The target is a Poribacteria protein annotated as containing a bacteriophage T5 Orf172 DNA-binding domain: MGSVYILTNKGMPNLVKIGYTERTAEERAEELYRDRNGRAITGVPTRFDVAHEEFCDNPKELETLIHQELNELRFNKDREFFIFPEPSEAIQKLKEVHKRQPSHANCVSSDSPWRKWTSQFLTRFSKLSNRRSPAPKEGEHL

The starting binder is a nanobody: QVQLQESGGGLVQPGGSLRLSCAASGTDLSRHLIGWYRQAPGKERELVASINKDDYLLYAESVEGRFTISRDNVKNTLYLQMNSLKPEDTAMYYCRDLYKKSWGQGTQVTVSS

Predicted starting complex, target first:
Amino acid sequence: MGSVYILTNKGMPNLVKIGYTERTAEERAEELYRDRNGRAITGVPTRFDVAHEEFCDNPKELETLIHQELNELRFNKDREFFIFPEPSEAIQKLKEVHKRQPSHANCVSSDSPWRKWTSQFLTRFSKLSNRRSPAPKEGEHL
Amino acid sequence: QVQLQESGGGLVQPGGSLRLSCAASGTDLSRHLIGWYRQAPGKERELVASINKDDYLLYAESVEGRFTISRDNVKNTLYLQMNSLKPEDTAMYYCRDLYKKSWGQGTQVTVSS
Repeated sequence: MGSVYILTNKGMPNLVKIGYTERTAEERAEELYRDRNGRAITGVPTRFDVAHEEFCDNPKELETLIHQELNELRFNKDREFFIFPEPSEAIQKLKEVHKRQPSHANCVSSDSPWRKWTSQFLTRFSKLSNRRSPAPKEGEHL
Repeated sequence: QVQLQESGGGLVQPGGSLRLSCAASGTDLSRHLIGWYRQAPGKERELVASINKDDYLLYAESVEGRFTISRDNVKNTLYLQMNSLKPEDTAMYYCRDLYKKSWGQGTQVTVSS
């Protein structure tokens, strides 16, 4: 469980950063601006803003798919930045790619069976239905 | 109807210069995010340079310091000045209006001795 996020930066007009996290997009955005000692990271002009967060069961797979879909819009081949007139266009594209995933097509109920009913491994360890509300925060460290 | 017409391509020796032009009609380049793309044989199109409505400029790492994007709002024309050309700059060059999602027909740049 996690998300694919879209970040903007006022010092980089028309660029969005698209990545994934198993924590929160806000934590990831802050890590791109300040190191663990609170010092500004010199490669970025301002704080990143979270423009959107698309929650999904497999955020790395969704990130791979959106990066492939947007490859023609990539700014510098080895970077996760993409050029758009407006961030809303990137958000719309991400939502369209997410809808095309088989796991999204199979999730027609209000709750994912895996989040609500817990997987067979989680059921073996506890009754987890009353702990479902927050998405688990998983370690994507930096 | 948006029309974009590139010109200025050709054959040039390494180290040479070319100036590409993109004349536009049916769109106002001064109000849009506009850019130059290129496509080398067997490769995907890639962004080379862009200019937005506020004259903020972006350059691909591979061309920074050698290429200069500019716009003439009176003529509604986008330019790419290409200096210190290298064989790896050989490609079809396209201008694009990223708001209208329009492409030109392309102009060929070939850098070889």

The site is mostly loops. Target residues L15, F75, I83 and P85 offer nonpolar surface, with polar N14, N71 and N76 nearby, and the nanobody meets them with all three CDR loops and part of its framework. Residues are numbered sequentially along each chain, not by an antibody scheme. Every structure and outcome here comes from computer prediction, with no laboratory measurement behind it.

Problem: Binder L98, in CDR3, rests against target I83 and P85. What does L98->F do?

Solution: The design is predicted to bind better. F98 keeps both contacts and also reaches target L73, although binder K101 loses its salt bridge to target E89. The larger ring probably covers more of this nonpolar patch. F98 is carried forward, and each step starts from, and is compared with, the best design so far.

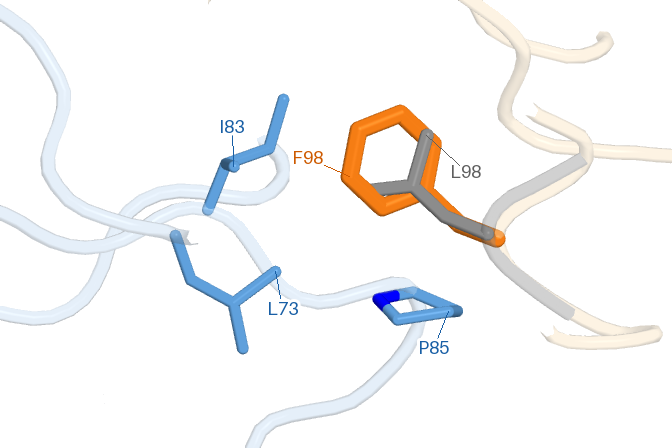
L98->F near target L73, I83 and P85, with the old binder laid onto the new pose, the old side chain gray, the new one orange and target residues blue. Throughout, dashed lines are the polar contacts of just the one model drawn; the text follows the consensus of the predictions, so the two can differ.

Problem: Binder N52, in CDR2, hydrogen-bonds to target N14. How does N52->L fare?

Solution: Predicted binding is sharply reduced, and the model cannot place the binder reliably. Leucine is close to asparagine in size, but its side chain forms no hydrogen bonds, which is the likely cost. N52 stays.

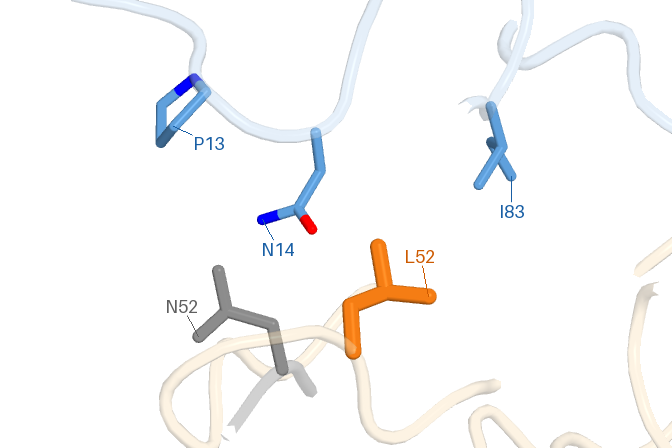
N52->L near target P13, N14 and I83.

Problem: Binder L33, in CDR1, touches target N14, I83, F84 and P85, while L58, in CDR2, touches target L15 and F75. What follows from L33->I with L58->G?

Solution: The pair is computed to be strongly unfavorable, with no dependable binding position. Isoleucine branches closer to the backbone and glycine removes a side chain altogether, so either could spoil the fit. Both leucines remain.

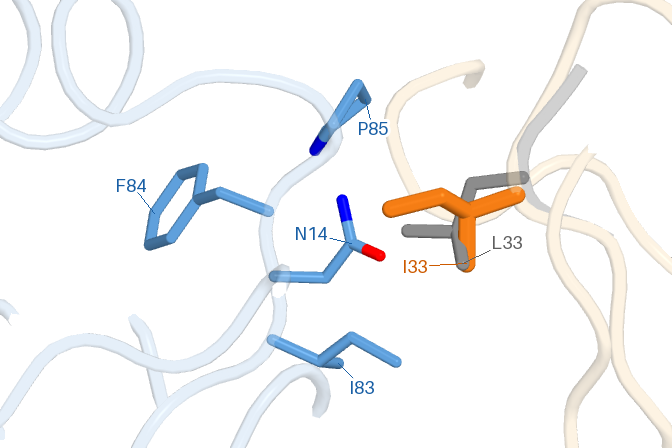
L33->I near target N14, I83, F84 and P85, with the variant laid onto the earlier design's pose.

Problem: Binder Y99, in CDR3, lies against target P85 and now hydrogen-bonds to target E86. What about Y99->E?

Solution: Predicted affinity increases, and E99 is kept. It still touches P85, but gives up the hydrogen bond and brings a negative charge close to target E89. These contacts do not explain the gain.

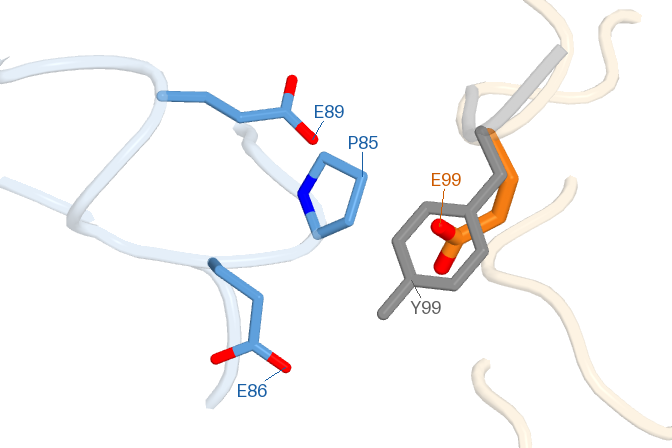
Y99->E near target P85, E86 and E89.

Problem: What happens with L33->P, where the binder's leucine spans target N14, I83, F84 and P85?

Solution: The variant is predicted to bind far worse, and its placement becomes uncertain. Proline has less reach and constrains the backbone, so it probably cannot fill the same space. L33 is retained.

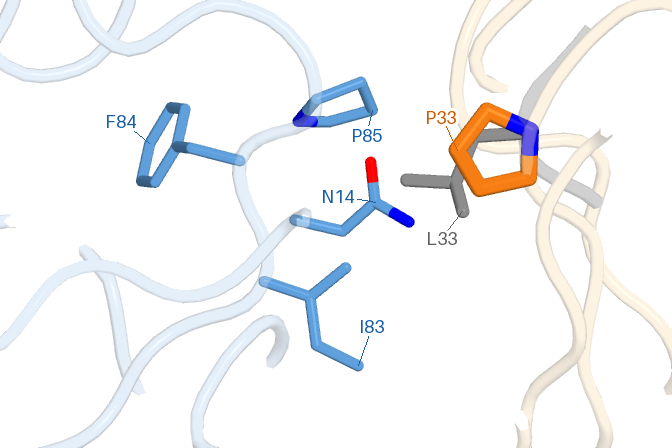
L33->P near target N14, I83, F84 and P85.

Problem: With E99 in place, what does N52->L do at the binder position that hydrogen-bonds to target N14?

Solution: Predicted affinity decreases steeply, so it is dropped. L52 touches target N14, L15 and I83, and binder K53 gains a backbone hydrogen bond to N14. However, binder L33 and L47 lose target I83, and binder Y56 loses its hydrogen bond to the target G11 backbone. The leucine seems to make its contacts at its neighbors' expense.

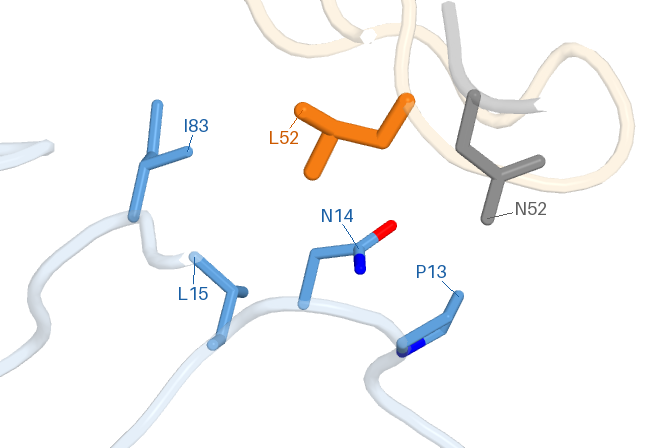
N52->L near target P13, N14, L15 and I83.

Problem: Binder L29, in CDR1, has no lasting contact with the target. Does L29->I matter?

Solution: Predicted binding is essentially unchanged. I29 also stays clear of the target, which probably explains the indifference. L29 stays.

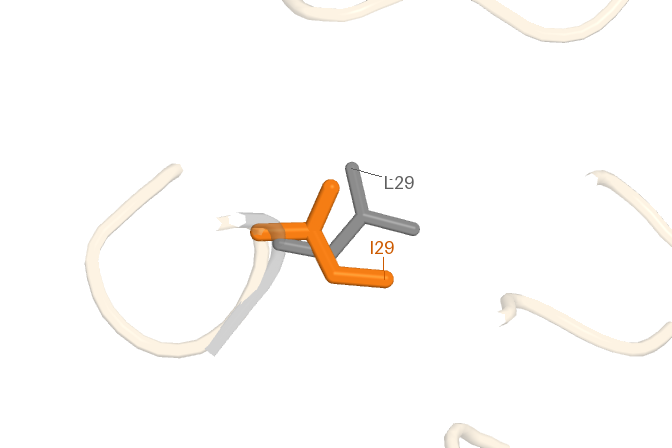
L29->I, with no target residue close enough to draw.

Problem: Binder L33 and N52 both contact target N14, and L33 also covers target I83 through P85. How do L33->P and N52->L behave together?

Solution: They are computed to be highly unfavorable and are discarded. The binder shifts, leaving P33 touching only target P85 and L52 against N14 and I83. Binder K53 gains a salt bridge to target E86, but hydrogen bonds to target G11 and N76 disappear, as does binder L58's contact with target L15. The new arrangement appears to be a poor substitute.

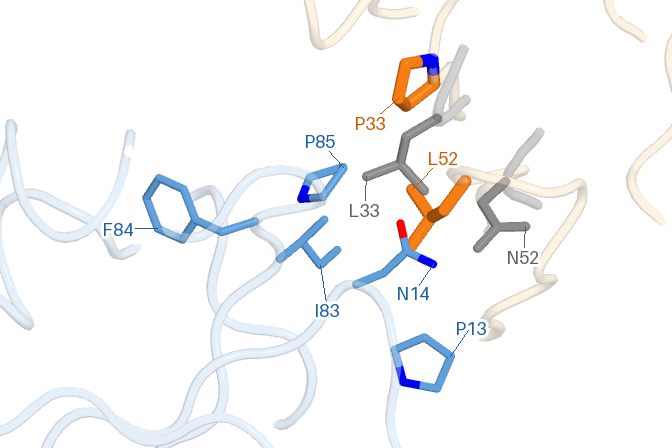
L33->P and N52->L near target P13, N14, I83, F84 and P85.

Problem: Binder H32, in CDR1, makes no consistent target contact, while N52 bonds to target N14. What does H32->R with N52->L give?

Solution: Predicted binding is greatly reduced, and neither is kept. R32 finds no partner. L52 again meets target N14, L15 and I83, while binder L33 loses I83, Y56 loses its bond to G11 and F98 loses P85. The resemblance to N52->L alone suggests that the leucine is the main cause.

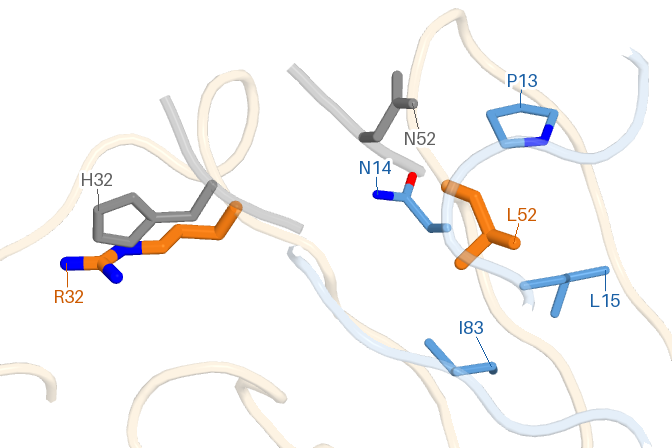
H32->R and N52->L near target P13, N14, L15 and I83.

Problem: Binder D54, in CDR2, has no regular target partner, and E99 touches target P85 near E89. What comes of D54->E with E99->N?

Solution: The pair is predicted to bind better, and both are carried forward. E54 remains out of contact, while neutral N99 keeps P85 without the like-charge encounter with E89. Relief of that repulsion is plausible, but this step cannot divide the credit.

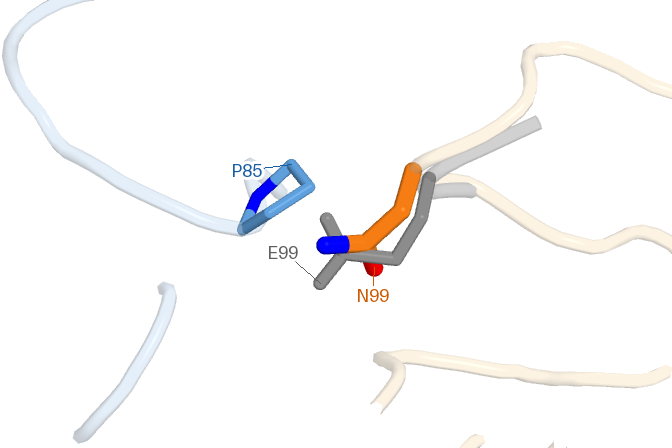
E99->N near target P85.

Problem: Alongside E54 and N99, how does N52->L fare in place of the binder's hydrogen bond to target N14?

Solution: Predicted affinity decreases, and N52 stays. L52 touches target N14, L15 and I83, while binder L33 loses I83 and F84, and binder L47 moves from I83 to F75. Crowding around I83 may add to the cost of the missing side-chain bond.

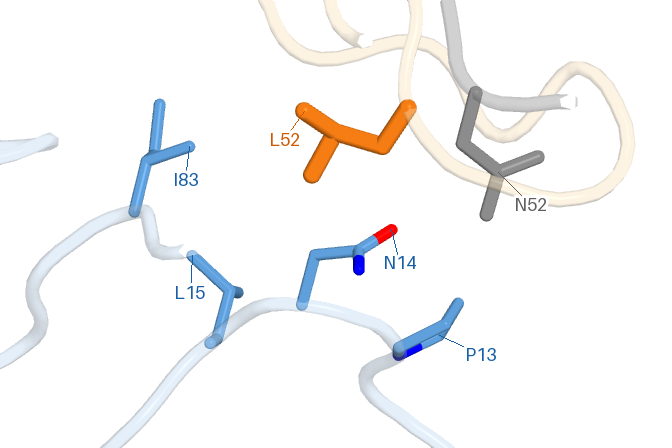
N52->L near target P13, N14, L15 and I83.

Problem: Binder L33 still lies against target N14, I83, F84 and P85. What does L33->P do in this background?

Solution: It is predicted to bind much worse and is set aside. No trustworthy placement emerges, consistent with this spot needing leucine's reach.

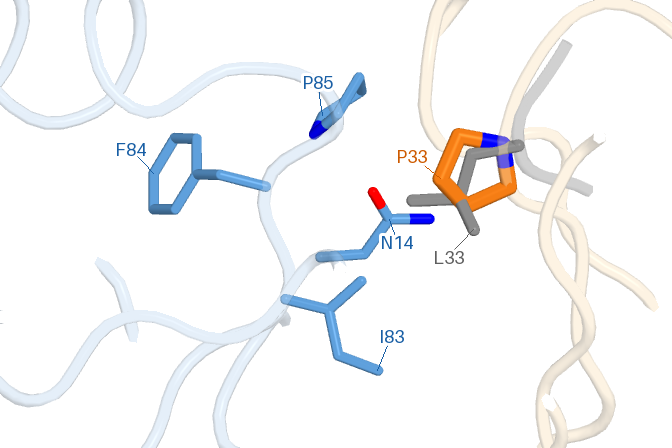
L33->P near target N14, I83, F84 and P85.

Problem: Binder K53, in CDR2, has no persistent target contact in the best design so far. What is the effect of K53->G?

Solution: Predicted binding is about the same. G53 makes no contact either, suggesting that the lysine side chain contributes little here. The replacement is not adopted.

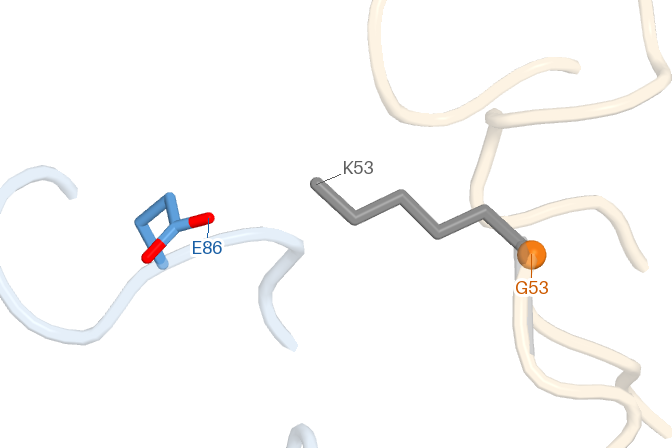
K53->G near target E86.

Problem: Binder N52 bonds to target N14, and N99 touches target P85. What results from N52->L with N99->E?

Solution: Predicted affinity falls substantially, and both asparagines stay. E99 keeps P85 and L52 meets target N14, L15 and I83, but binder L33 loses I83 and F84, and Y56 loses its bond to G11. The drop exceeds that for N52->L alone in this background, hinting that asparagine suits position 99 better than glutamate.

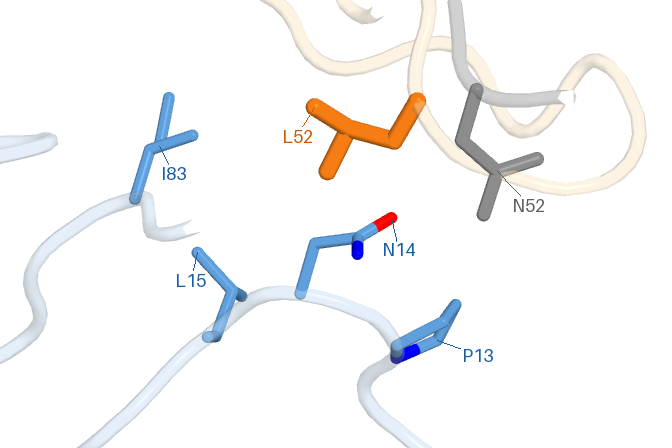
N52->L near target P13, N14, L15 and I83.

Problem: With E54 and N99 present, what do L33->P and N52->L do, given that the old residues share target N14 and L33 also covers I83 through P85?

Solution: The combination is computed to be very unfavorable and is not kept. P33 touches only target N14 and P85. L52 reaches N14, L15 and I83, but the hydrogen bonds to target G11 and N76 are lost. Each replacement is unfavorable alone, and neither appears to rescue the other.

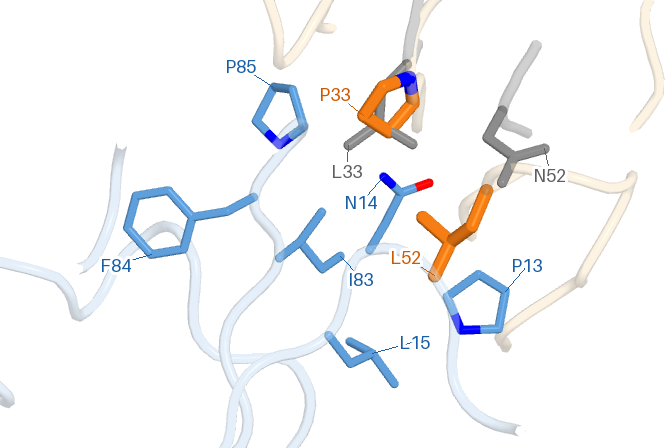
L33->P and N52->L near target P13, N14, L15, I83, F84 and P85.

Problem: Binder D28, in CDR1, does not steadily touch the target. What does D28->S change?

Solution: Predicted binding holds roughly level. S28 is also away from the interface, so the lost charge probably matters little. D28 remains.

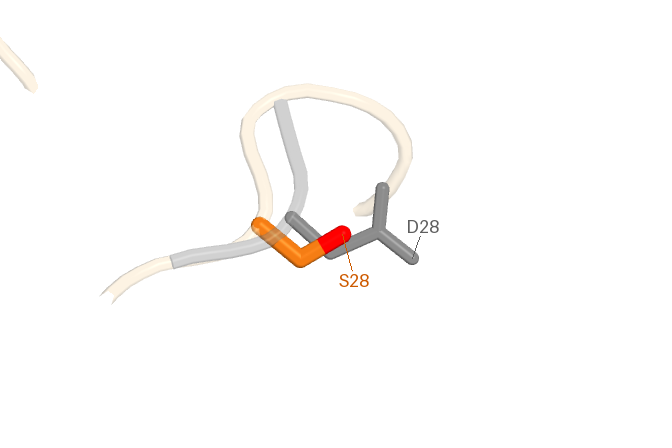
D28->S, with no target residue close enough to draw.

Problem: Binder L58 touches target L15 and F75, and F98 touches target L73, I83 and P85. How do L58->I and F98->H fare?

Solution: The variant is predicted to bind far worse and is discarded. I58 keeps both partners, but H98 misses L73. Binder Y37 also loses its hold on target E72, and binder E61 its backbone bond to target N76. The smaller, more polar ring may suit the patch poorly, though neither replacement is tested alone.

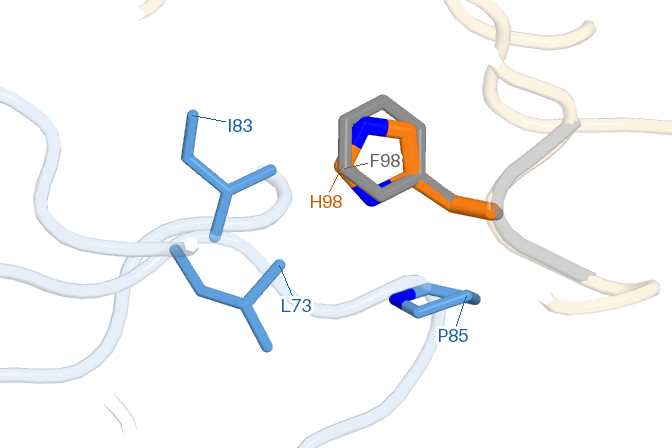
F98->H near target L73, I83 and P85.

Problem: What does L58->E do where the binder's leucine rests on target L15 and F75?

Solution: Predicted binding is reduced, so L58 stays. E58 keeps F75 but loses L15, and a new salt bridge from binder R96 to target E72 does not compensate. A charged group is probably ill suited to this greasy surface.

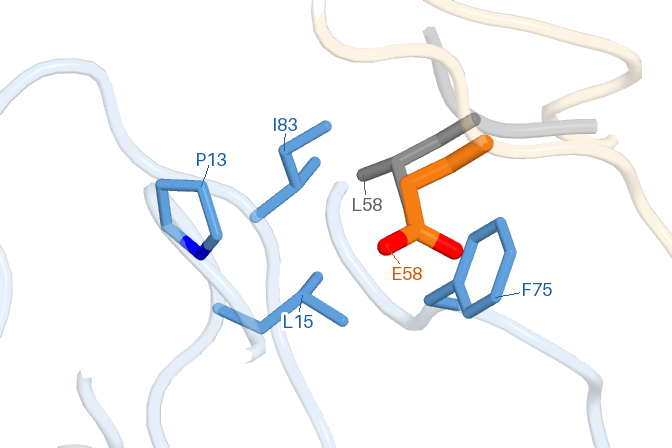
L58->E near target P13, L15, F75 and I83.

The best design overall carries D54->E, L98->F and Y99->N, and is predicted to bind far better than the start, with a confidently modelled interface: QVQLQESGGGLVQPGGSLRLSCAASGTDLSRHLIGWYRQAPGKERELVASINKEDYLLYAESVEGRFTISRDNVKNTLYLQMNSLKPEDTAMYYCRDFNKKSWGQGTQVTVSS

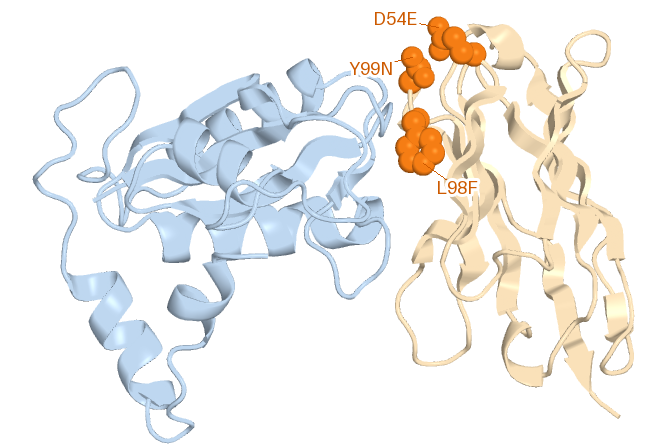
The final complex, with the target pale blue, the binder pale orange and side chains that differ from the start as orange spheres.

For this target, the predictions favor nonpolar side chains on nonpolar surface: binder L33 and L47 around target I83, L58 on L15 and F75, and a large hydrophobic ring at 98 spanning L73, I83 and P85. They favor polar N52 facing target N14, supported by binder Y56 bonding to the G11 backbone. At 99, the best design uses a small neutral amide beside target P85.

The modelled framework also takes part, though it goes untested: binder Y37, R45 and W103 meet target E72, E44 bonds to N71, and E61 to N76. Single replacements at binder 28, 29 and 53 make little predicted difference. The predictions argue against proline at 33, leucine at 52 and glutamate at 58, and against gaining new contacts by displacing those already in place.